Reading a nanobody interface on a DUF2249 domain

A proline near the start of a short helix sits in the middle of this site, its nonpolar ring available to the binder, with an arginine and a glutamate on either side. The target is a DUF2249 domain-containing protein from Motiliproteus, and the binder is a 125-residue nanobody. All structures and binding effects here are computed estimates, still to be tested by experiment.

Target sequence: MLDPDRLDAIELDVSELEPPEPLLEVFKALCQLPAGHRLQVTHRRIPYPLFEMLALSGYHHRYEQQLQQVLIQIWPGDSADPDALARLVSAAGPCE

Starting nanobody: DVQLVESGGGSVQAGGSLRLSCAASGKYSKIYMMGWFRQAPGKEREGVAAGLRFNGKAYYADSVKGRFTVSLDNAENTVYLQMNSLKPEDTALYYCAASSDLLGDVFDPDSYQYWGQGTQVTVSS

A model of the two together, with the target as the first chain:
């Protein structure tokens, strides 16, 4: 069983960004995510639509609602496909 | 930018049906979800139904679940709201909305950047 708490965290705060920048920053960070790492995202609300896109691309998530913010953790599953994620987010090419 | 134009509103007897349409023009490749909101006189705007463009997943407010169906036609850049078994409390101005982000709440108006003008639905008893 993969324990995401054993992965090193890359932290990203999108809580003060205006759309579409929160999505674009999360996508960029996932494309650049090193092996053995999880992405920890700070945001103002639970992004259920993002979770649907992540699942289609083979990424796992969890979240914790805090008083003033939501902490979201994202990490690759065995079937993670960054190129599939790139296709869903943009008409542009794959992750570079 | 994205422009949204709603149609299909009108008056109907309780128990009847209406189908709302919302045609989108502009940069469609950057719209990830589309939704329907409504506002009755003296009330706050509330989310009704929403759909994700990339997989067709739909979300419904509890008050309309089982009676309303949202669907998207990506080829026509159009979102629909099929409203069945209409009740007088469904009377409201219905707005189409679109979001360029996925880090929002499907029923929070602040998560949507583009809005139509609204189409009136009136359900008489």
């Amino acid at each position: 069983m993969l324990d995401p708490d054993r992965l090193d965290a890359i932290e990203l705060d999108v809580s003060e960004l205006e759309p579409p920048e929160p999505l674009l920053e999360v996508f960029k960070a996932l494309c650049q995510l090193p092996a053995g790492h999880r992405l920890q995202v700070t945001h103002r609300r639970i992004p259920y639509p993002l979770f649907e896109m992540l699942a289609l691309s083979g990424y796992h998530h969890r979240y914790e609602q805090q008083l003033q913010q939501v902490l979201i953790q994202i990490w690759p599953g065995d079937s993670a496909d960054p190129d599939a994620l790139a296709r869903l987010v943009s008409a542009a090419g794959p992750c570079e | 930018d994205v422009q949204l134009v709603e149609s299909g509103g009108g008056s109907v007897q309780a128990g009847g049906s209406l189908r709302l349409s919302c045609a989108a023009s502009g940069k469609y490749s950057k719209i990830y979800m589309m939704g329907w909101f409504r506002q009755a006189p003296g009330k706050e705007r509330e989310g009704v139904a929403a759909g994700l463009r990339f997989n067709g997943k739909a979300y419904y407010a509890d008050s309309v679940k089982g009676r309303f169906t949202v669907s998207l036609d990506n080829a026509e850049n159009t979102v629909y709201l099929q409203m069945n078994s209409l009740k007088p409390e469904d009377t409201a101005l219905y707005y189409c909305a679109a979001s360029s982000d996925l880090l929002g709440d499907v029923f929070d108006p602040d998560s949507y950047q583009y809005w139509g003008q609204g189409t009136q639905v009136t359900v008489s008893s």

Numbering runs sequentially along each chain, not by an antibody scheme. At the start, the binder's CDR3 lies across the target's P19, P22, L23, H43, R45 and that central proline, P49. CDR2 meets the helix carrying the target's E52, M53 and L56, and CDR1 reaches its V89. Changes are always in the binder, and each variant is compared with the parent, the best design up to that point.

The Y59R and D105N variant's predicted grip on the target is looser than before. In CDR2, R59 trades tyrosine's glancing contacts for a salt bridge to the target's E52, but the binder's L52 and K57 stop packing on that glutamate. In CDR3, N105 grazes the target's R45 as the aspartate did. The new bridge may come at its neighbours' expense.

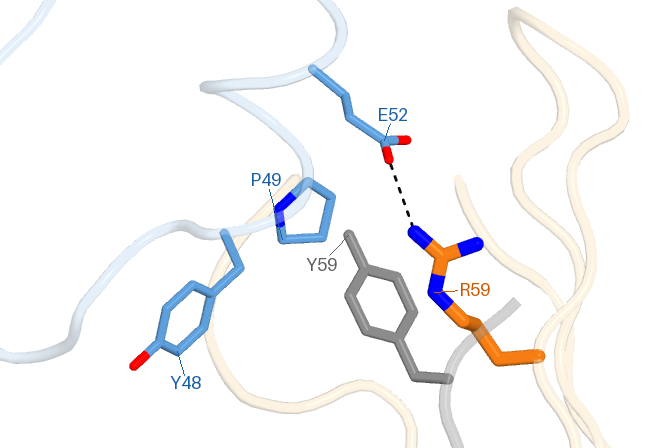
Y59R near the target's Y48, P49 and E52, with the old side chain gray, the new one orange and target residues blue. Dashes in these pictures mark polar contacts in a single prediction; the text follows the consensus of the predictions, so the two can differ.

Consider L103T with D105E: predicted affinity is lowered. The binder's L103, in CDR3, packs against the target's P22, L23, H43, P47 and L50. Threonine keeps the first two and hydrogen-bonds to H43, while E105 bonds to the target's I46 backbone. These polar gains probably cannot replace the lost packing.

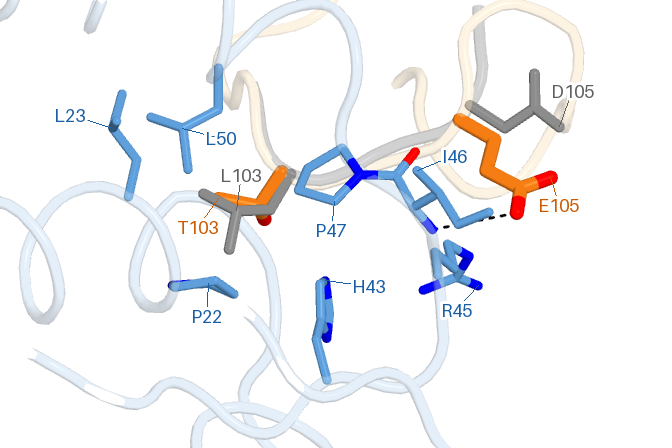
L103T and D105E with the target's P22, L23, H43, R45, I46, P47 and L50.

The computed consequence of D101R with L103D is greatly weakened binding. No reliable pose emerges. In the parent, D101 of CDR3 sits against the target's P19, P20 and P22 and hydrogen-bonds to its L23 backbone. Arginine is poorly suited to that job, and aspartate at 103 would put a charge in a mostly nonpolar pocket, so either could be responsible.

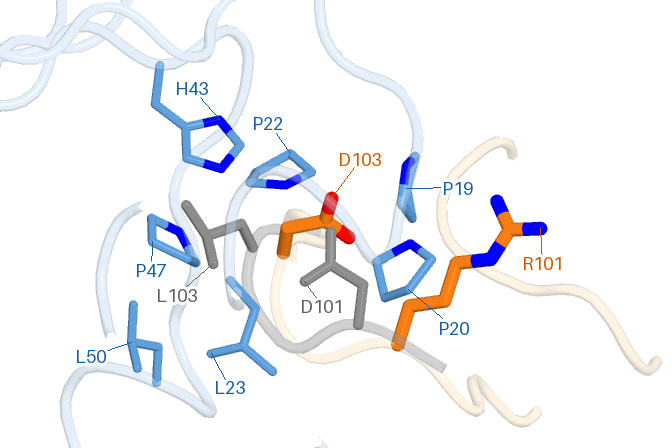
D101R and L103D with the target's P19, P20, P22, L23, H43 and L50.

With L103V alone, the modelled grip is much looser. Valine touches the target's H43 and R45 but gives up P22, L23, P47 and L50, and the binder's Y32 loses hold of the target's V89. Being hydrophobic is evidently not enough, and leucine's reach seems to matter.

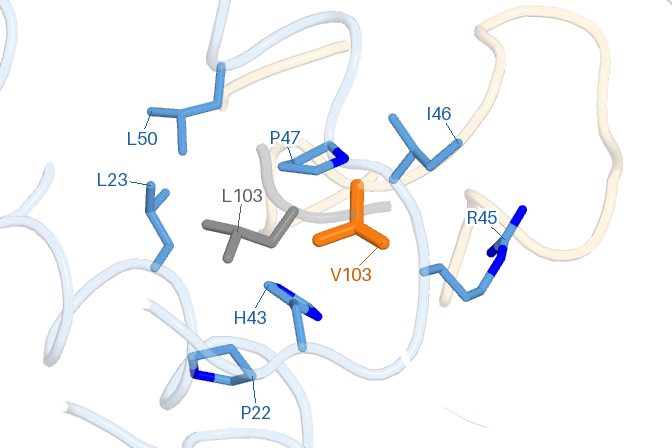
L103V among the target's P22, L23, H43, R45, P47 and L50.

Take S99T, which raises predicted affinity. This CDR3 serine has no steady target contact, and threonine only brushes the target's P19. The gains lie elsewhere: the binder's K30 and Y32 bond to the target backbone at R87 and L88, and its Q113 packs on P20. The branched side chain may settle the loop. This variant becomes the parent.

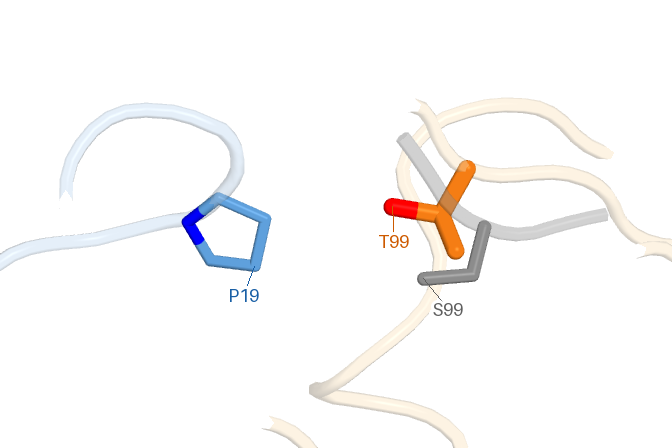
S99T beside the target's P19.

Y59L with D105E is expected to weaken binding. L59 loses tyrosine's light contacts, and although E105 packs on the target's R45, the newly gained Y32 bond to L88 and Q113 contact with P20 disappear. The two changes' contributions cannot be separated.

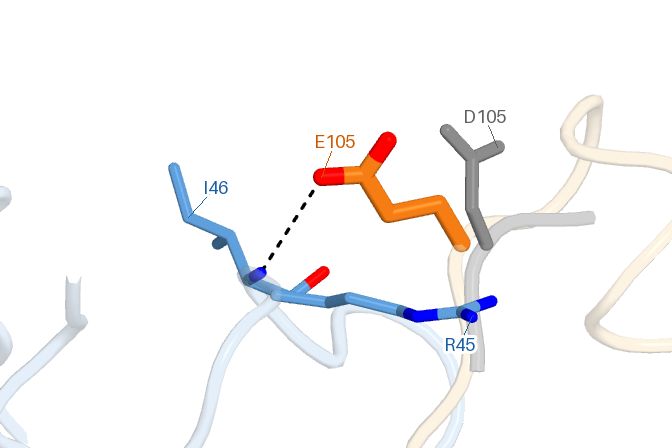
D105E beside the target's R45 and I46.

The L52A and L103V variant has a far looser predicted grip. It yields no dependable pose. The binder's L52, in CDR2, normally packs on the target's P49 and E52, and alanine probably falls short of both. Since L103V is already costly alone, this says little about alanine itself.

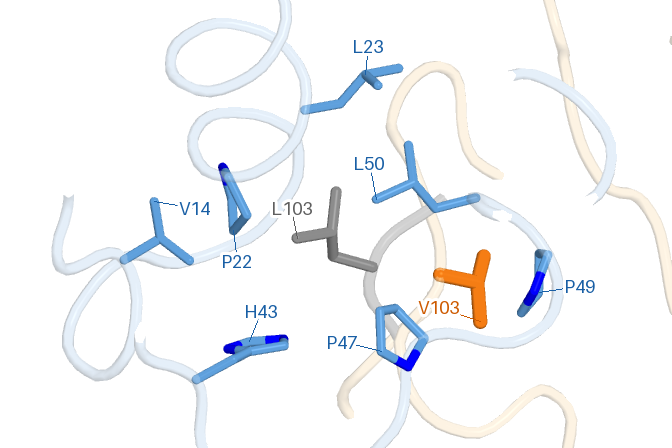
L103V laid onto the earlier pose, near the target's P22, L23, H43, P47 and L50.

For D110S, computed affinity is neither clearly raised nor lowered. The CDR3 aspartate skims the target's P19, and serine skims P19 and R45. A charge with no salt bridge to the target appears dispensable here, and the parent stays.

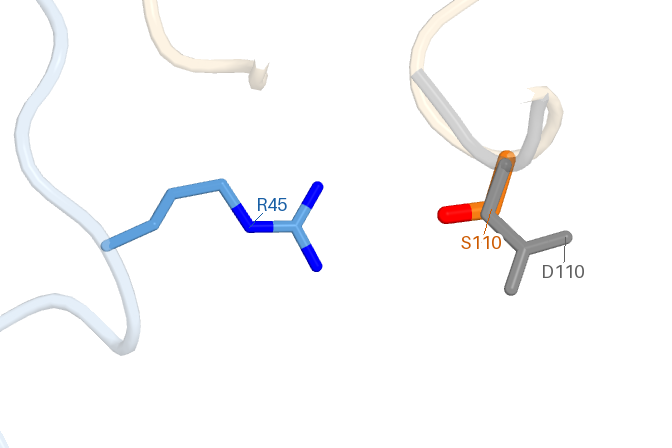
D110S near the target's R45.

The predicted result of Y59R by itself is weakened binding. Tyrosine lightly touches the target's Y48, P49 and E52, whereas arginine only grazes Y48 and forms no salt bridge this time. A nearby opposite charge does not guarantee a useful pairing.

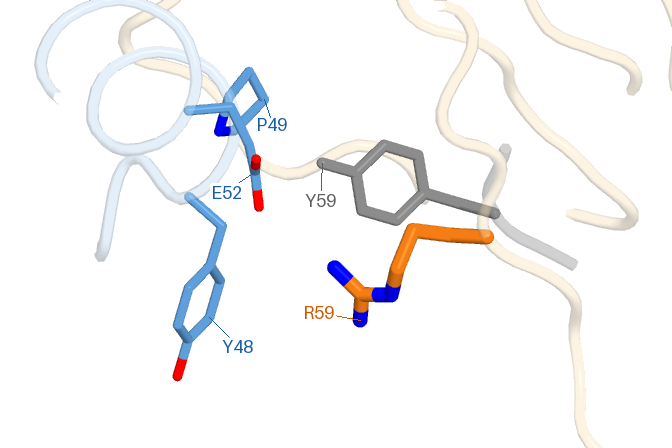
Y59R with the target's Y48, P49 and E52.

The S100V variant's modelled grip is about as tight as before. In CDR3, valine turns serine's faint contacts into packing on the target's P19 and P20. However, the three contacts that arrived with S99T are lost, which may cancel the benefit. The change is not kept.

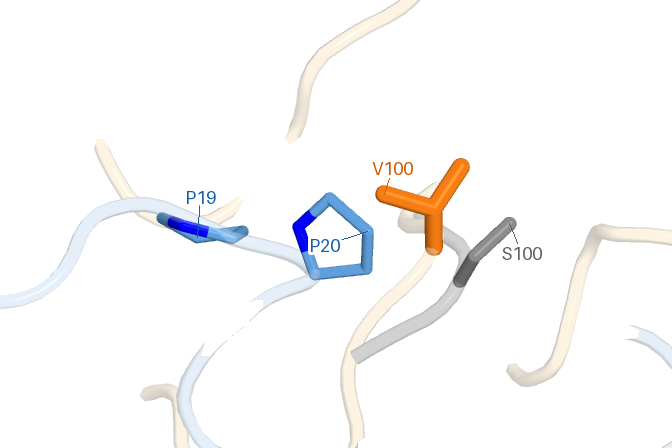
S100V against the target's P19 and P20.

Now consider Y32K with A58T: predicted affinity is raised. In CDR1, tyrosine packs on the target's L23, L88 and V89. Lysine packs on M53 and V89 instead, keeping the hydrogen bond to the V89 backbone but not the one to L88. Position 58 in CDR2 has no steady target contact either way. The contacts do not explain the gain, and neither change is tested alone, so both go forward without individual credit.

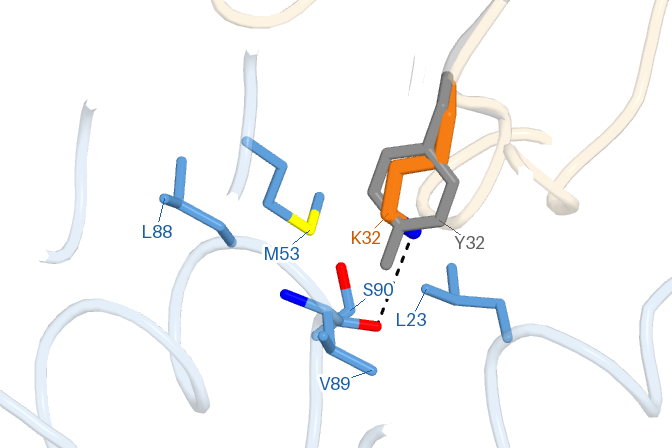
Y32K with the target's L23, M53, L88, V89 and S90.

L52Q brings sharply weakened binding in the prediction. There is no trustworthy pose to inspect. The binder's leucine covers the target's P49 ring and packs along E52, and a polar amide presumably makes a poor substitute.

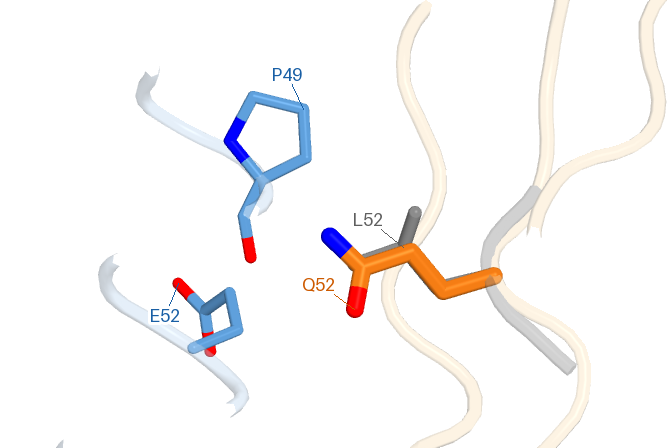
L52Q laid onto the earlier pose, by the target's P49 and E52.

With D101P and D105G, the expected grip is much looser. The complex has no well-defined pose. Proline cannot supply aspartate's side-chain hydrogen bond to the target's L23 backbone, and glycine removes the salt bridge that D105 makes with the target's R45 in this parent. Both could also reshape CDR3.

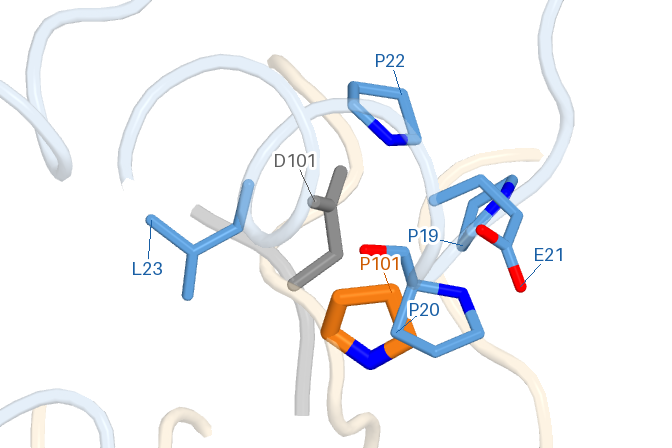
D101P laid onto the earlier pose, along the target's P19 to L23.

Next is L52K, which greatly lowers predicted affinity. Again no pose can be relied on. Lysine might seem a match for the target's E52, but the binder's K57 already pairs with it. Together with L52Q, this suggests that position 52 needs nonpolar bulk.

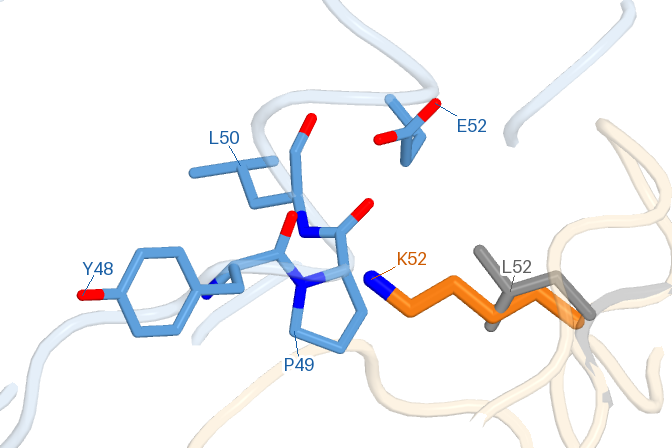
L52K laid onto the earlier pose, near the target's Y48, P49, L50 and E52.

The computed consequence of Y59R with D105Y is much weaker binding. R59 makes no steady contact, and Y105 merely grazes the target's R45, giving up the salt bridge. Y59R hurt on an earlier parent, and losing the charge pair plausibly adds to the cost.

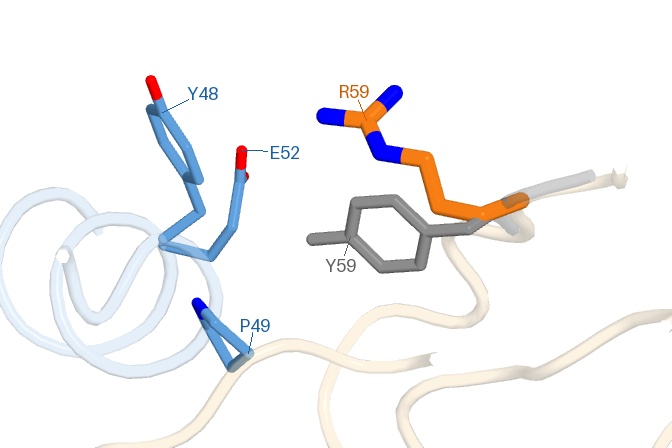
Y59R by the target's Y48, P49 and E52.

The F54L and D105E variant's predicted grip is far looser. In CDR2, phenylalanine spans the target's E52, M53, L56 and L88, while leucine holds only M53 and L88. E105 swaps the R45 salt bridge for packing and a bond to the target's I46 backbone, and the binder's L52 slips off P49. The smaller side chain at 54 is a likely contributor, though it is not isolated.

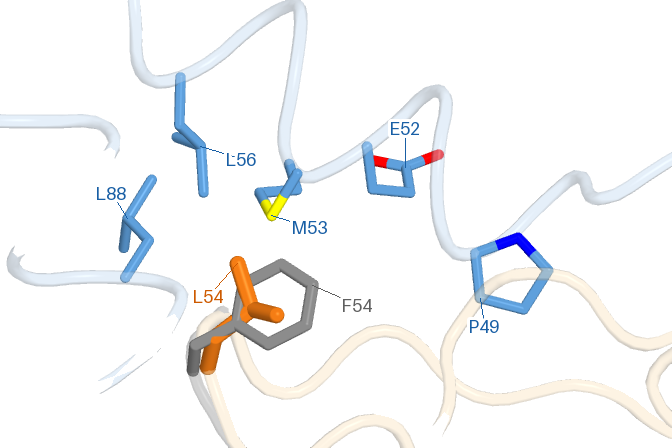
F54L with the target's P49, E52, M53, L56 and L88.

Consider G104I, for which modelled affinity is raised. This CDR3 glycine only skims the target's I46, P47 and P49. Isoleucine packs on P49, probably covering nonpolar surface that glycine leaves open, although the binder's K32 loses its contact with M53. This is the new parent.

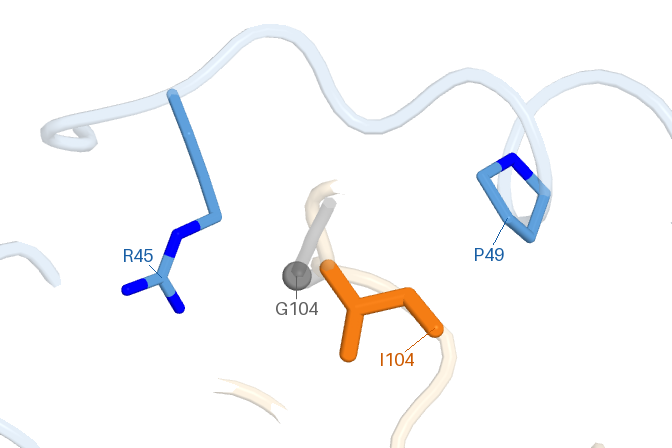
G104I with the target's R45 and P49.

D101M is predicted to weaken binding severely. No convincing pose is found. Methionine might look suited to the target's nearby prolines, but it cannot match aspartate's hydrogen bond to the L23 backbone. At the start of a helix, where backbone NH groups lack partners, that bond may be what fixes the loop.

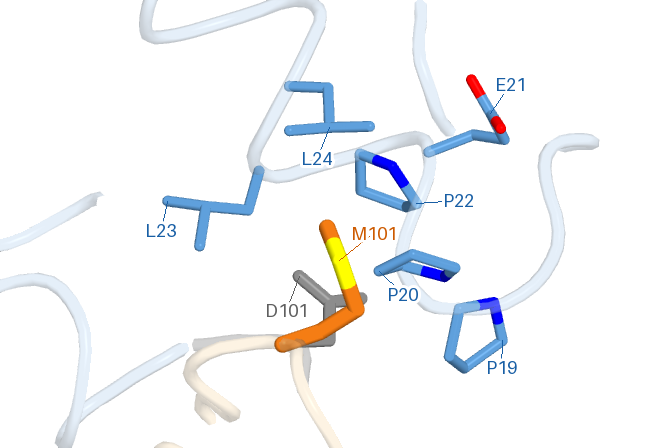
D101M laid onto the earlier pose, along the target's P19 to L24.

The Y59W variant's computed grip is essentially unchanged. Tryptophan packs on the target's Y48 and P49, where tyrosine only brushes P49 and E52. The extra contact brings no clear gain, so tyrosine stays, but an aromatic ring seems better tolerated here than arginine.

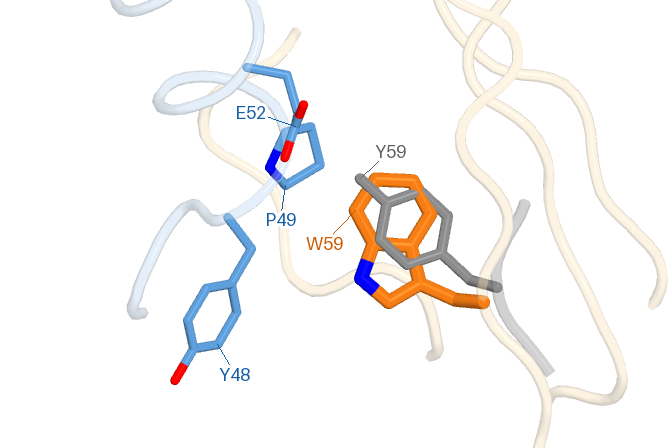
Y59W with the target's Y48, P49 and E52.

The best design overall carries Y32K, A58T, S99T and G104I. It is predicted to bind far better than the start, with a confidently modelled interface.

Final nanobody: DVQLVESGGGSVQAGGSLRLSCAASGKYSKIKMMGWFRQAPGKEREGVAAGLRFNGKTYYADSVKGRFTVSLDNAENTVYLQMNSLKPEDTALYYCAATSDLLIDVFDPDSYQYWGQGTQVTVSS

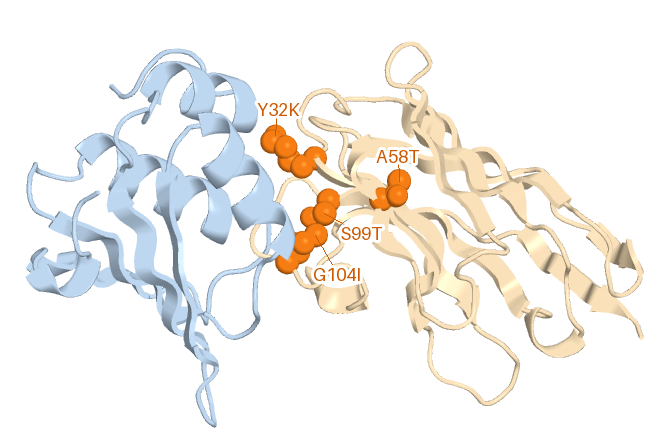
The final complex, with the target pale blue, the binder pale orange and side chains that differ from the start as orange spheres.

For this target, the predictions favor a CDR3 anchored by a short hydrogen-bond acceptor, D101, at the target's L23 backbone, and by L103 in the pocket formed by P22, L23, V26, H43, P47 and L50. The binder's L102, never varied, packs and makes a backbone bond to L50 alongside them. They also favor nonpolar cover around the target's P49, with isoleucine at binder position 104, leucine at 52 and an aromatic at 59. Threonine at 99 appears to help indirectly, and K32 with T58 is supported only as a pair.

More tentatively, they favor keeping the binder's F54 across the target's M53, L56 and L88, and D105 near R45. The binder's D108 and K57, also untested, supply the salt bridges to R45 and E52. The changes to avoid are shortening L103, replacing D101, making position 52 polar, and adding positive charge at 52 or 59 just because the target's E52 is close.